# Shaping a minibinder against a bacterial monooxygenase

The surface that this binder covers on its target, a bacterial antibiotic biosynthesis monooxygenase, consists mostly of loops flanking a short, acidic helix. Alanine, leucine, isoleucine and proline side chains lie among glutamates, with a threonine and a strand histidine nearby.

Target sequence: MIARTWNGRVPAHHADGFERHLLATGVAEAARLAGYAGAQILRDEANGHVEFRLITYWDDWAAIRRFAGEELTAAVLYPGDEAYELIPGTTVRHHLVSFGHPLTERPDAA

The binder has 66 residues and meets this surface with two helices and the loop between them.

Starting sequence: QPPTVEELREARKIVFAAIRQAIGKSASFLVRLPGGEELNLAELQRLFEELYERYERAKAEEAARQ

Structure prediction before any mutation:
Amino acid sequence: MIARTWNGRVPAHHADGFERHLLATGVAEAARLAGYAGAQILRDEANGHVEFRLITYWDDWAAIRRFAGEELTAAVLYPGDEAYELIPGTTVRHHLVSFGHPLTERPDAA
Amino acid sequence: QPPTVEELREARKIVFAAIRQAIGKSASFLVRLPGGEELNLAELQRLFEELYERYERAKAEEAARQ
């Protein structure tokens, strides 16, 4: 399993709108592809901005190539990203997942 | 004459679209901007960072005039 990590930041007043946009674009597109294994969105707020970290999880490199194409370290940016005053990462990092404890669903899973 | 907040927002939007075209391309791939400049990804990123700083400053100056 491979983690693909993207970073970008927006002004704090755009954070909730940008997260919805990110879910509707990058996460939704990734989730339709074979070999997608999950995602996390992380936030860190400082200096009137929120830094987003999107981590997508993939079975193998072939799955990532289906999403990102041949330039694996290139970020995928979407139309409408600029409406949130996004300062985008243009590259991404990949890491082998060597250990993971599954996140539990804290609400009733039934 | 310094550019307005709206002019800076538009310039950032144009440069963002150019960055999207240049991502994943080689350093020899150039995007032509409306002003006639042709820039690769690294140059576009530097311009975008400069425009970000100018835009944030212009917004702060506009707010301070209240």

All structures and binding outcomes here come from computation, not experiment. Each candidate is made from the baseline, the best design so far, and compared with it. A swap carries forward only when its candidate becomes the new baseline.

## The binder's loop, N-terminus and first helix

The first candidate carries I23V in the binder's loop, where Ile23 rests against target Ala74, Leu77 and Thr90. The swap is predicted to be about neutral for binding. Val23 keeps target Ala74 and Thr90 and trades Leu77 for Ala75, suggesting that a smaller branched hydrocarbon serves this patch about as well.

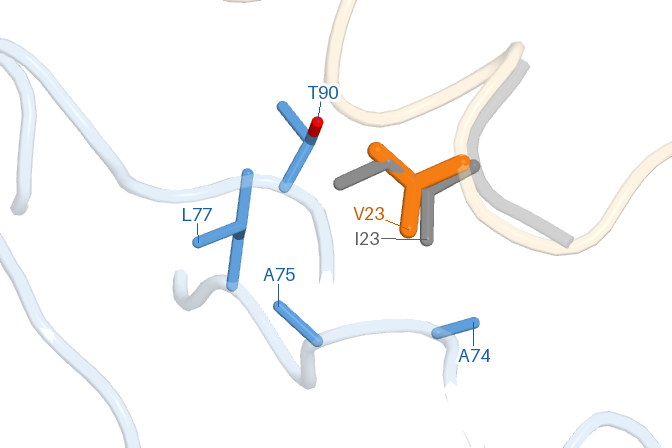
I23V beside target Ala74, Ala75, Leu77 and Thr90, with the old side chain gray, the new one orange and target residues blue. Throughout, dashed lines are the polar contacts of just the one model drawn; the description keeps to bonds found in a majority of the models.

Q1N shortens the binder's N-terminal glutamine, which has no lasting contact with the target. Introducing it leaves predicted affinity essentially unchanged. Asn1 also stays free of the target, so the length of this amide side chain probably matters little.

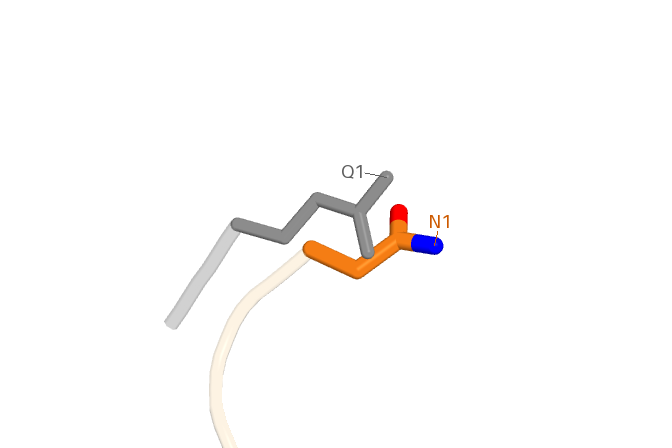
Q1N, with no target residue near enough to be drawn.

R20L replaces a first-helix arginine that lies against target Leu77, Tyr78 and Pro79 and hydrogen-bonds to the Leu77 backbone. The modelled complex seems about as tightly bound as before. Leu20 touches the same residues without the hydrogen bond, which suggests that nonpolar contact supplies much of what this position offers.

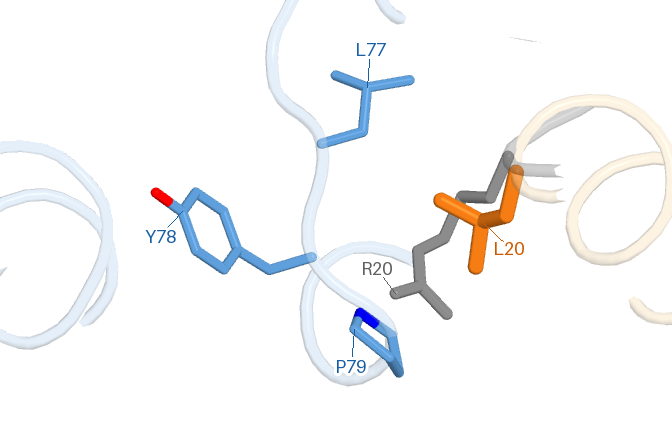
R20L beside target Leu77, Tyr78 and Pro79.

I23Q puts an amide where the binder's isoleucine meets target Ala74, Leu77 and Thr90. It is predicted to be highly detrimental to binding. No reliable bound arrangement emerges, so new contacts cannot be assigned. A plausible cause is that glutamine must shed water to enter a largely nonpolar patch that offers few hydrogen bonds in return.

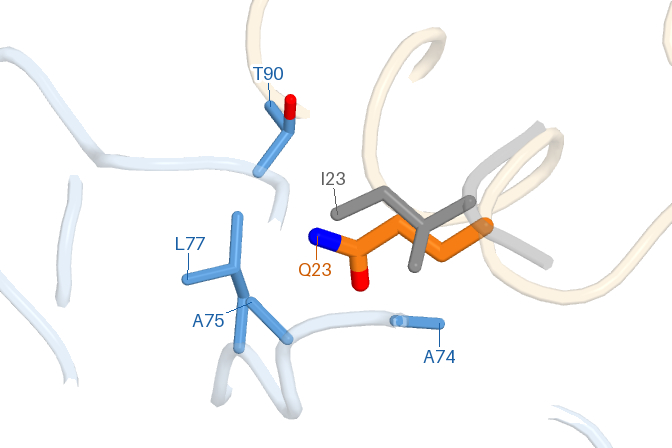
I23Q laid onto the baseline's pose, beside target Ala74, Ala75, Leu77 and Thr90.

R12W changes a first-helix arginine that only grazes target Glu85, Leu86 and Ile87. Introducing it increases predicted affinity, and this candidate becomes the baseline. Trp12 lies against target Glu82 and Glu85, probably because its broad ring can cover the methylene groups that even acidic side chains possess. The second helix may contribute too: binder Phe48 gains contact with target Ile87, and binder Tyr52 gives up packing against target His49 while touching Glu85 and hydrogen-bonding to its backbone.

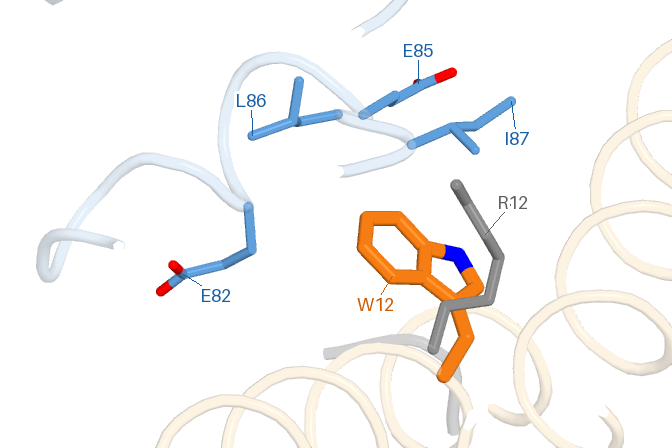
R12W beside target Glu82, Glu85, Leu86 and Ile87.

## Around target Thr90 and the acidic helix

L41S puts a small polar residue in the binder's second helix, where Leu41 only brushes target Thr90. The modelled complex seems more loosely bound. Ser41 makes no persistent target contact, and binder Ile23 loses target Ala74. The leucine may help position the neighbouring loop, a role that would require little direct contact.

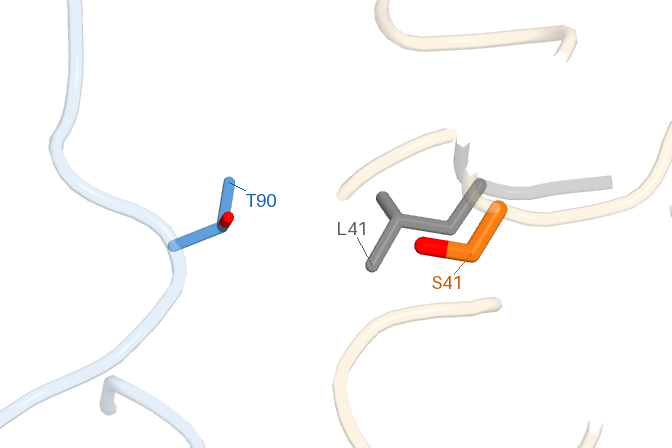
L41S near target Thr90.

I23R brings a long, charged side chain to the binder position that covers target Ala74, Leu77 and Thr90. The swap is expected to be severely detrimental to binding. As with glutamine, the prediction yields no dependable placement of the binder. Since valine is tolerated, the likely requirement is a compact, nonpolar side chain.

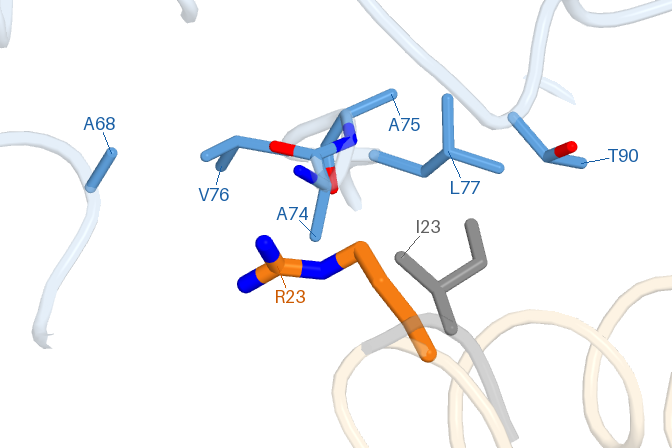
I23R laid onto the baseline's pose, beside target Ala68, Ala74, Ala75, Val76, Leu77 and Thr90.

K13R exchanges one positive residue for another in the first helix, where Lys13 leans on target Glu82. It leaves computed affinity about the same. Arg13 still rests on that glutamate, and preserving both charge and contact probably explains the similar result.

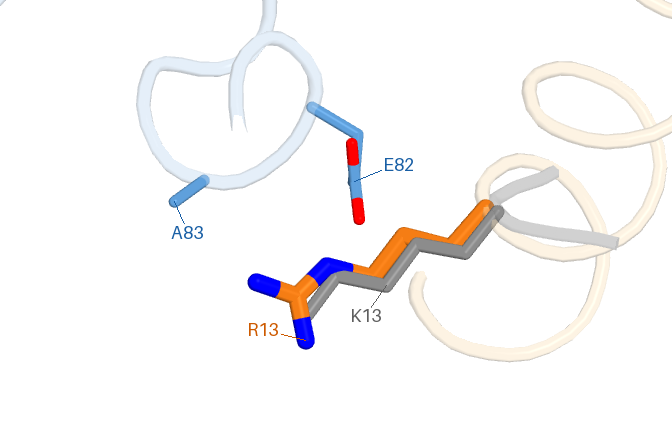
K13R beside target Glu82 and Ala83.

Y52E removes a second-helix tyrosine that touches target Glu85 and Ile87 and hydrogen-bonds to the Glu85 backbone. With it, the predicted complex seems less tightly bound. Glu52 retains only target Ile87, and binder Tyr55 also loses its hydrogen bond to Glu85. A new bond from binder Arg9 to the target Glu82 backbone apparently cannot make up for the missing ring and the added negative charge near an acidic surface.

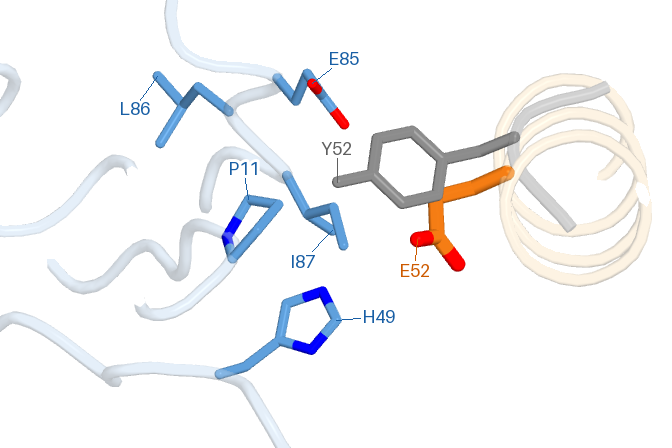
Y52E beside target Pro11, His49, Glu85, Leu86 and Ile87.

R20H replaces binder Arg20, which in this baseline contacts target Leu77 and Pro79. The swap is predicted to be roughly neutral. His20 reaches only Leu77, so neither arginine's length nor its full positive charge appears essential.

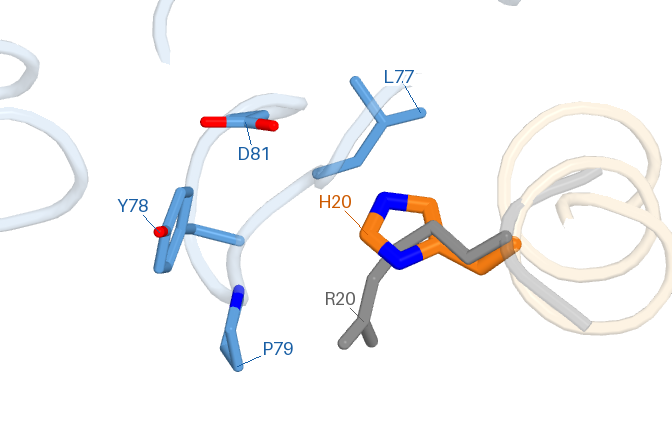
R20H beside target Leu77, Tyr78, Pro79 and Asp81.

The next candidate combines K13R, R20E and F48Y. In the baseline, binder Lys13 touches target Glu82, binder Arg20 touches target Leu77 and Pro79, and binder Phe48 covers target Ile87 and Pro88. Together the swaps greatly decrease predicted affinity. Arg13 hardly reaches target Glu82, while Glu20 brings a like charge near it. Tyr48 keeps target Pro88 and hydrogen-bonds to the Leu86 backbone, but loses Ile87. Binder Trp12 also leaves Glu82, and binder Tyr52 loses its backbone bond. Charge repulsion and the added hydroxyl are both plausible causes, though neither R20E nor F48Y is tested alone.

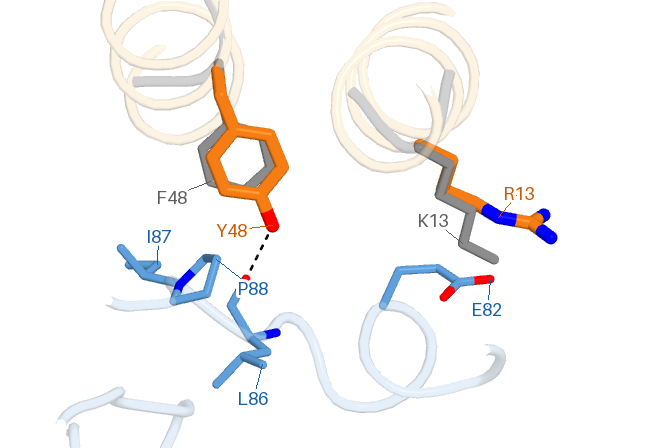
F48Y and K13R beside target Glu82, Leu86, Ile87 and Pro88.

I19Y enlarges a first-helix isoleucine that makes only glancing contact with target Thr90. The modelled complex seems far more loosely bound. Tyr19 now presses against Thr90, but binder Gln45 loses its packing and hydrogen bond there, and binder Tyr52 loses its bond to the target Glu85 backbone. The ring probably gains its contact by crowding out better ones.

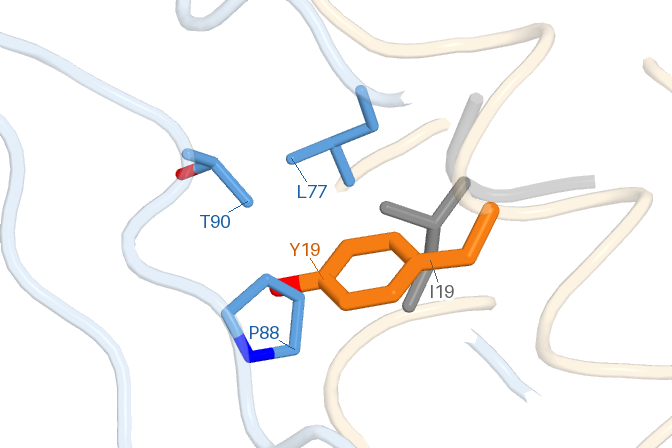
I19Y beside target Leu77, Pro88 and Thr90.

## Around target His49 and the Glu85 loop

E56K reverses a charge in the binder's second helix. In the baseline, Glu56 hydrogen-bonds to target His49 but sits near the like charge of target Glu85. The swap is predicted to be detrimental to binding. Lys56 forms no salt bridge or other stable target contact, suggesting that a complementary charge is not enough when the side chain finds no partner.

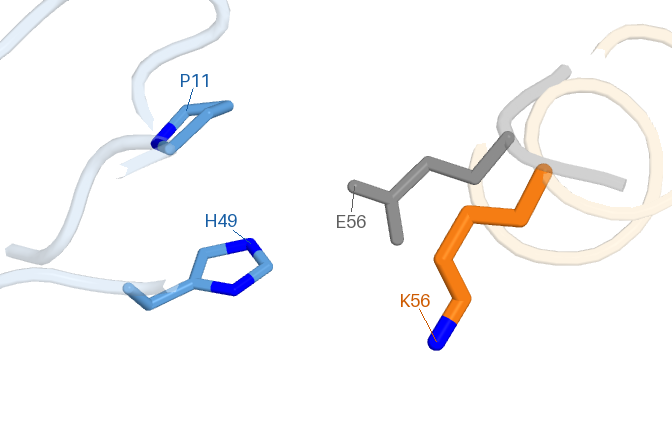
E56K near target Pro11 and His49.

E56Q replaces that same glutamate, between target His49 and Glu85, with its neutral amide. Introducing it increases predicted affinity, and it joins R12W in the baseline. Gln56 hydrogen-bonds to target Glu85 instead of His49. Glutamine has the reach of glutamate but can donate a hydrogen bond, so it probably turns a repelling neighbour into a partner.

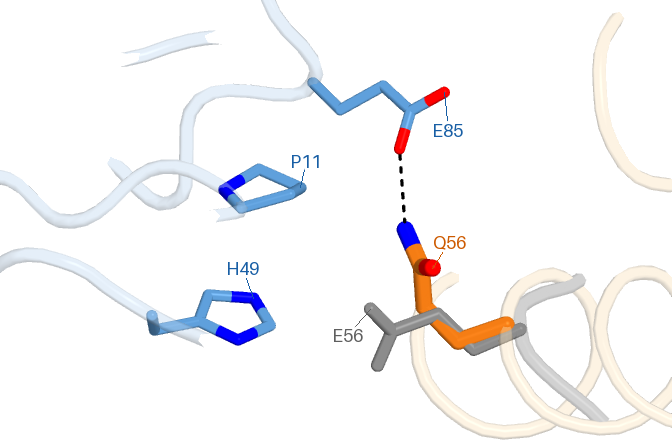
E56Q beside target Pro11, His49 and Glu85.

Y52H shrinks the ring of binder Tyr52, which now hydrogen-bonds to target His49 and the Glu85 backbone while lying against Glu85 and Ile87. The computed complex seems much more loosely bound. His52 keeps the His49 bond and the Ile87 contact but loses Glu85 entirely. Glutamate at this position loses Glu85 too, so tyrosine's reach to that target residue is likely what matters.

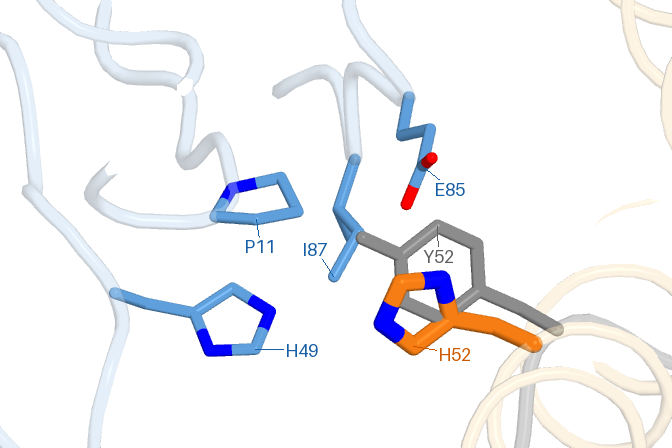
Y52H beside target Pro11, His49, Glu85 and Ile87.

F48L removes the second-helix ring that covers target Ile87 and Pro88. It is expected to weaken binding. Leu48 only skims target Leu86, Ile87 and Pro88, and binder Tyr52 loses its backbone bond to target Glu85. Hydrophobicity alone seems insufficient here, as leucine apparently cannot fill the space that phenylalanine occupies.

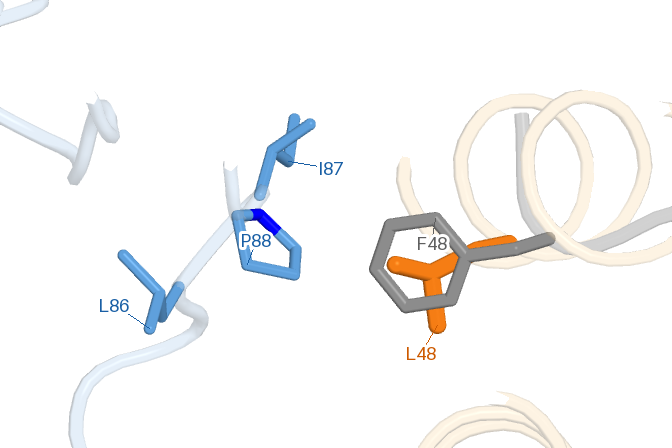
F48L beside target Leu86, Ile87 and Pro88.

## Across both binder helices

Another candidate combines K13A, I23V and Y52H. Binder Lys13 touches target Glu82; binder Ile23 covers target Ala74, Ala75, Leu77 and Thr90; and binder Tyr52 engages target His49, Glu85 and Ile87. The combination sharply decreases predicted affinity. Ala13 loses its hold on the target, Val23 gives up Leu77, and His52 again loses Glu85. Y52H alone causes a large predicted loss on this same baseline, so it is probably enough to explain the result.

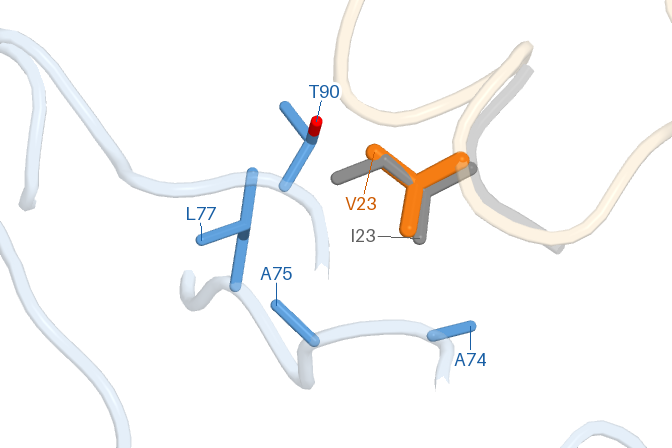
I23V beside target Ala74, Ala75, Leu77 and Thr90.

R9Y, K13A and Y55L also come together. On the first helix, Arg9 has no sustained target contact and Lys13 touches target Glu82; on the second, Tyr55 lies against target Glu85 and hydrogen-bonds to it. The modelled complex seems more tightly bound, and all three swaps enter the baseline. Tyr9 hydrogen-bonds to the target Glu82 backbone, and binder Phe16 regains contact with target Leu77, while Ala13 and Leu55 only graze their predecessors' partners. The new contacts may outweigh the lost ones, but no single swap can be given the credit.

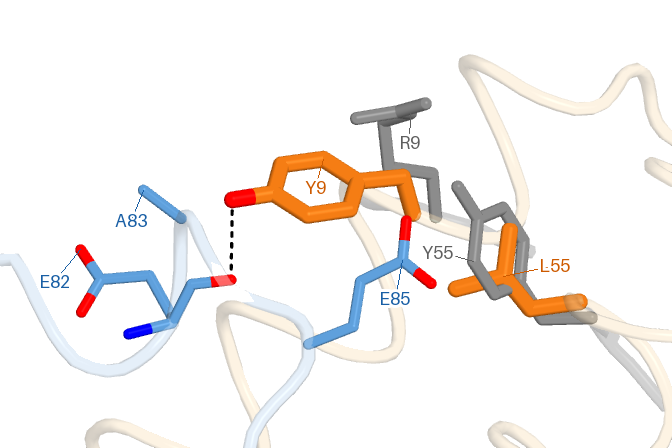
Y55L and R9Y beside target Glu82, Ala83 and Glu85.

Q56E restores the acid where binder Gln56 hydrogen-bonds to target Glu85. It is predicted to be detrimental to binding, so glutamine stays. Glu56 again sets a negative charge beside Glu85, and binder Tyr52 loses its packing and backbone bond there. This reversal supports the inference that repulsion at this position is costly and may disturb neighbouring contacts.

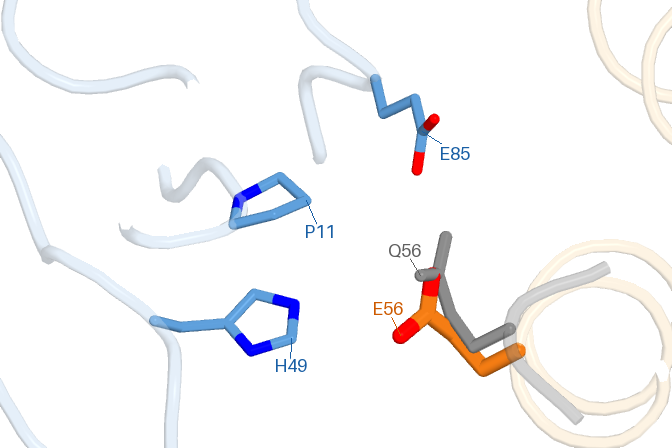
Q56E beside target Pro11, His49 and Glu85.

## The interface as a whole

The best design carries R9Y, R12W, K13A, Y55L and E56Q. It is predicted to bind far better than the starting design, and its interface is modelled with confidence.

Final sequence: QPPTVEELYEAWAIVFAAIRQAIGKSASFLVRLPGGEELNLAELQRLFEELYERLQRAKAEEAARQ

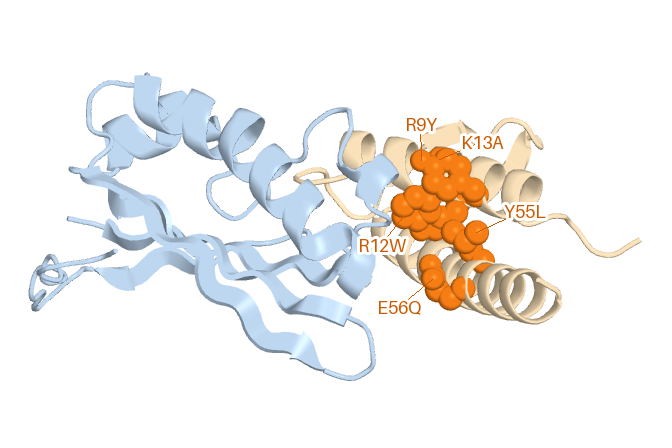
The whole final complex, with the target pale blue, the binder pale orange and side chains that differ from the start as orange spheres.

On the target's nonpolar patches, the predictions favor closely fitting hydrophobic residues. Binder position 23 takes isoleucine or valine against target Ala74, Ala75 and Thr90, and position 48 prefers phenylalanine to leucine over target Ile87 and Pro88. Binder Phe16 lies across target Leu77, Asp81, Glu82, Leu86 and Pro88, although no swap tests it. Binder position 20 is permissive, accepting arginine, leucine or histidine.

Around target Glu82 and Glu85, the predictions favor large rings and neutral hydrogen-bond donors: binder Trp12, Tyr52 and Gln56, along with Tyr9 in the company of Ala13 and Leu55. Binder Lys59 keeps a salt bridge to target Glu85, and binder Gln45 a hydrogen bond to target Thr90, though neither is varied.

The binder changes that the predictions disfavor are glutamine or arginine at 23, a bulky ring at 19, serine at 41, shorter replacements for Tyr52, glutamate or lysine at 56, and the combination that pairs an acid at 20 with tyrosine at 48.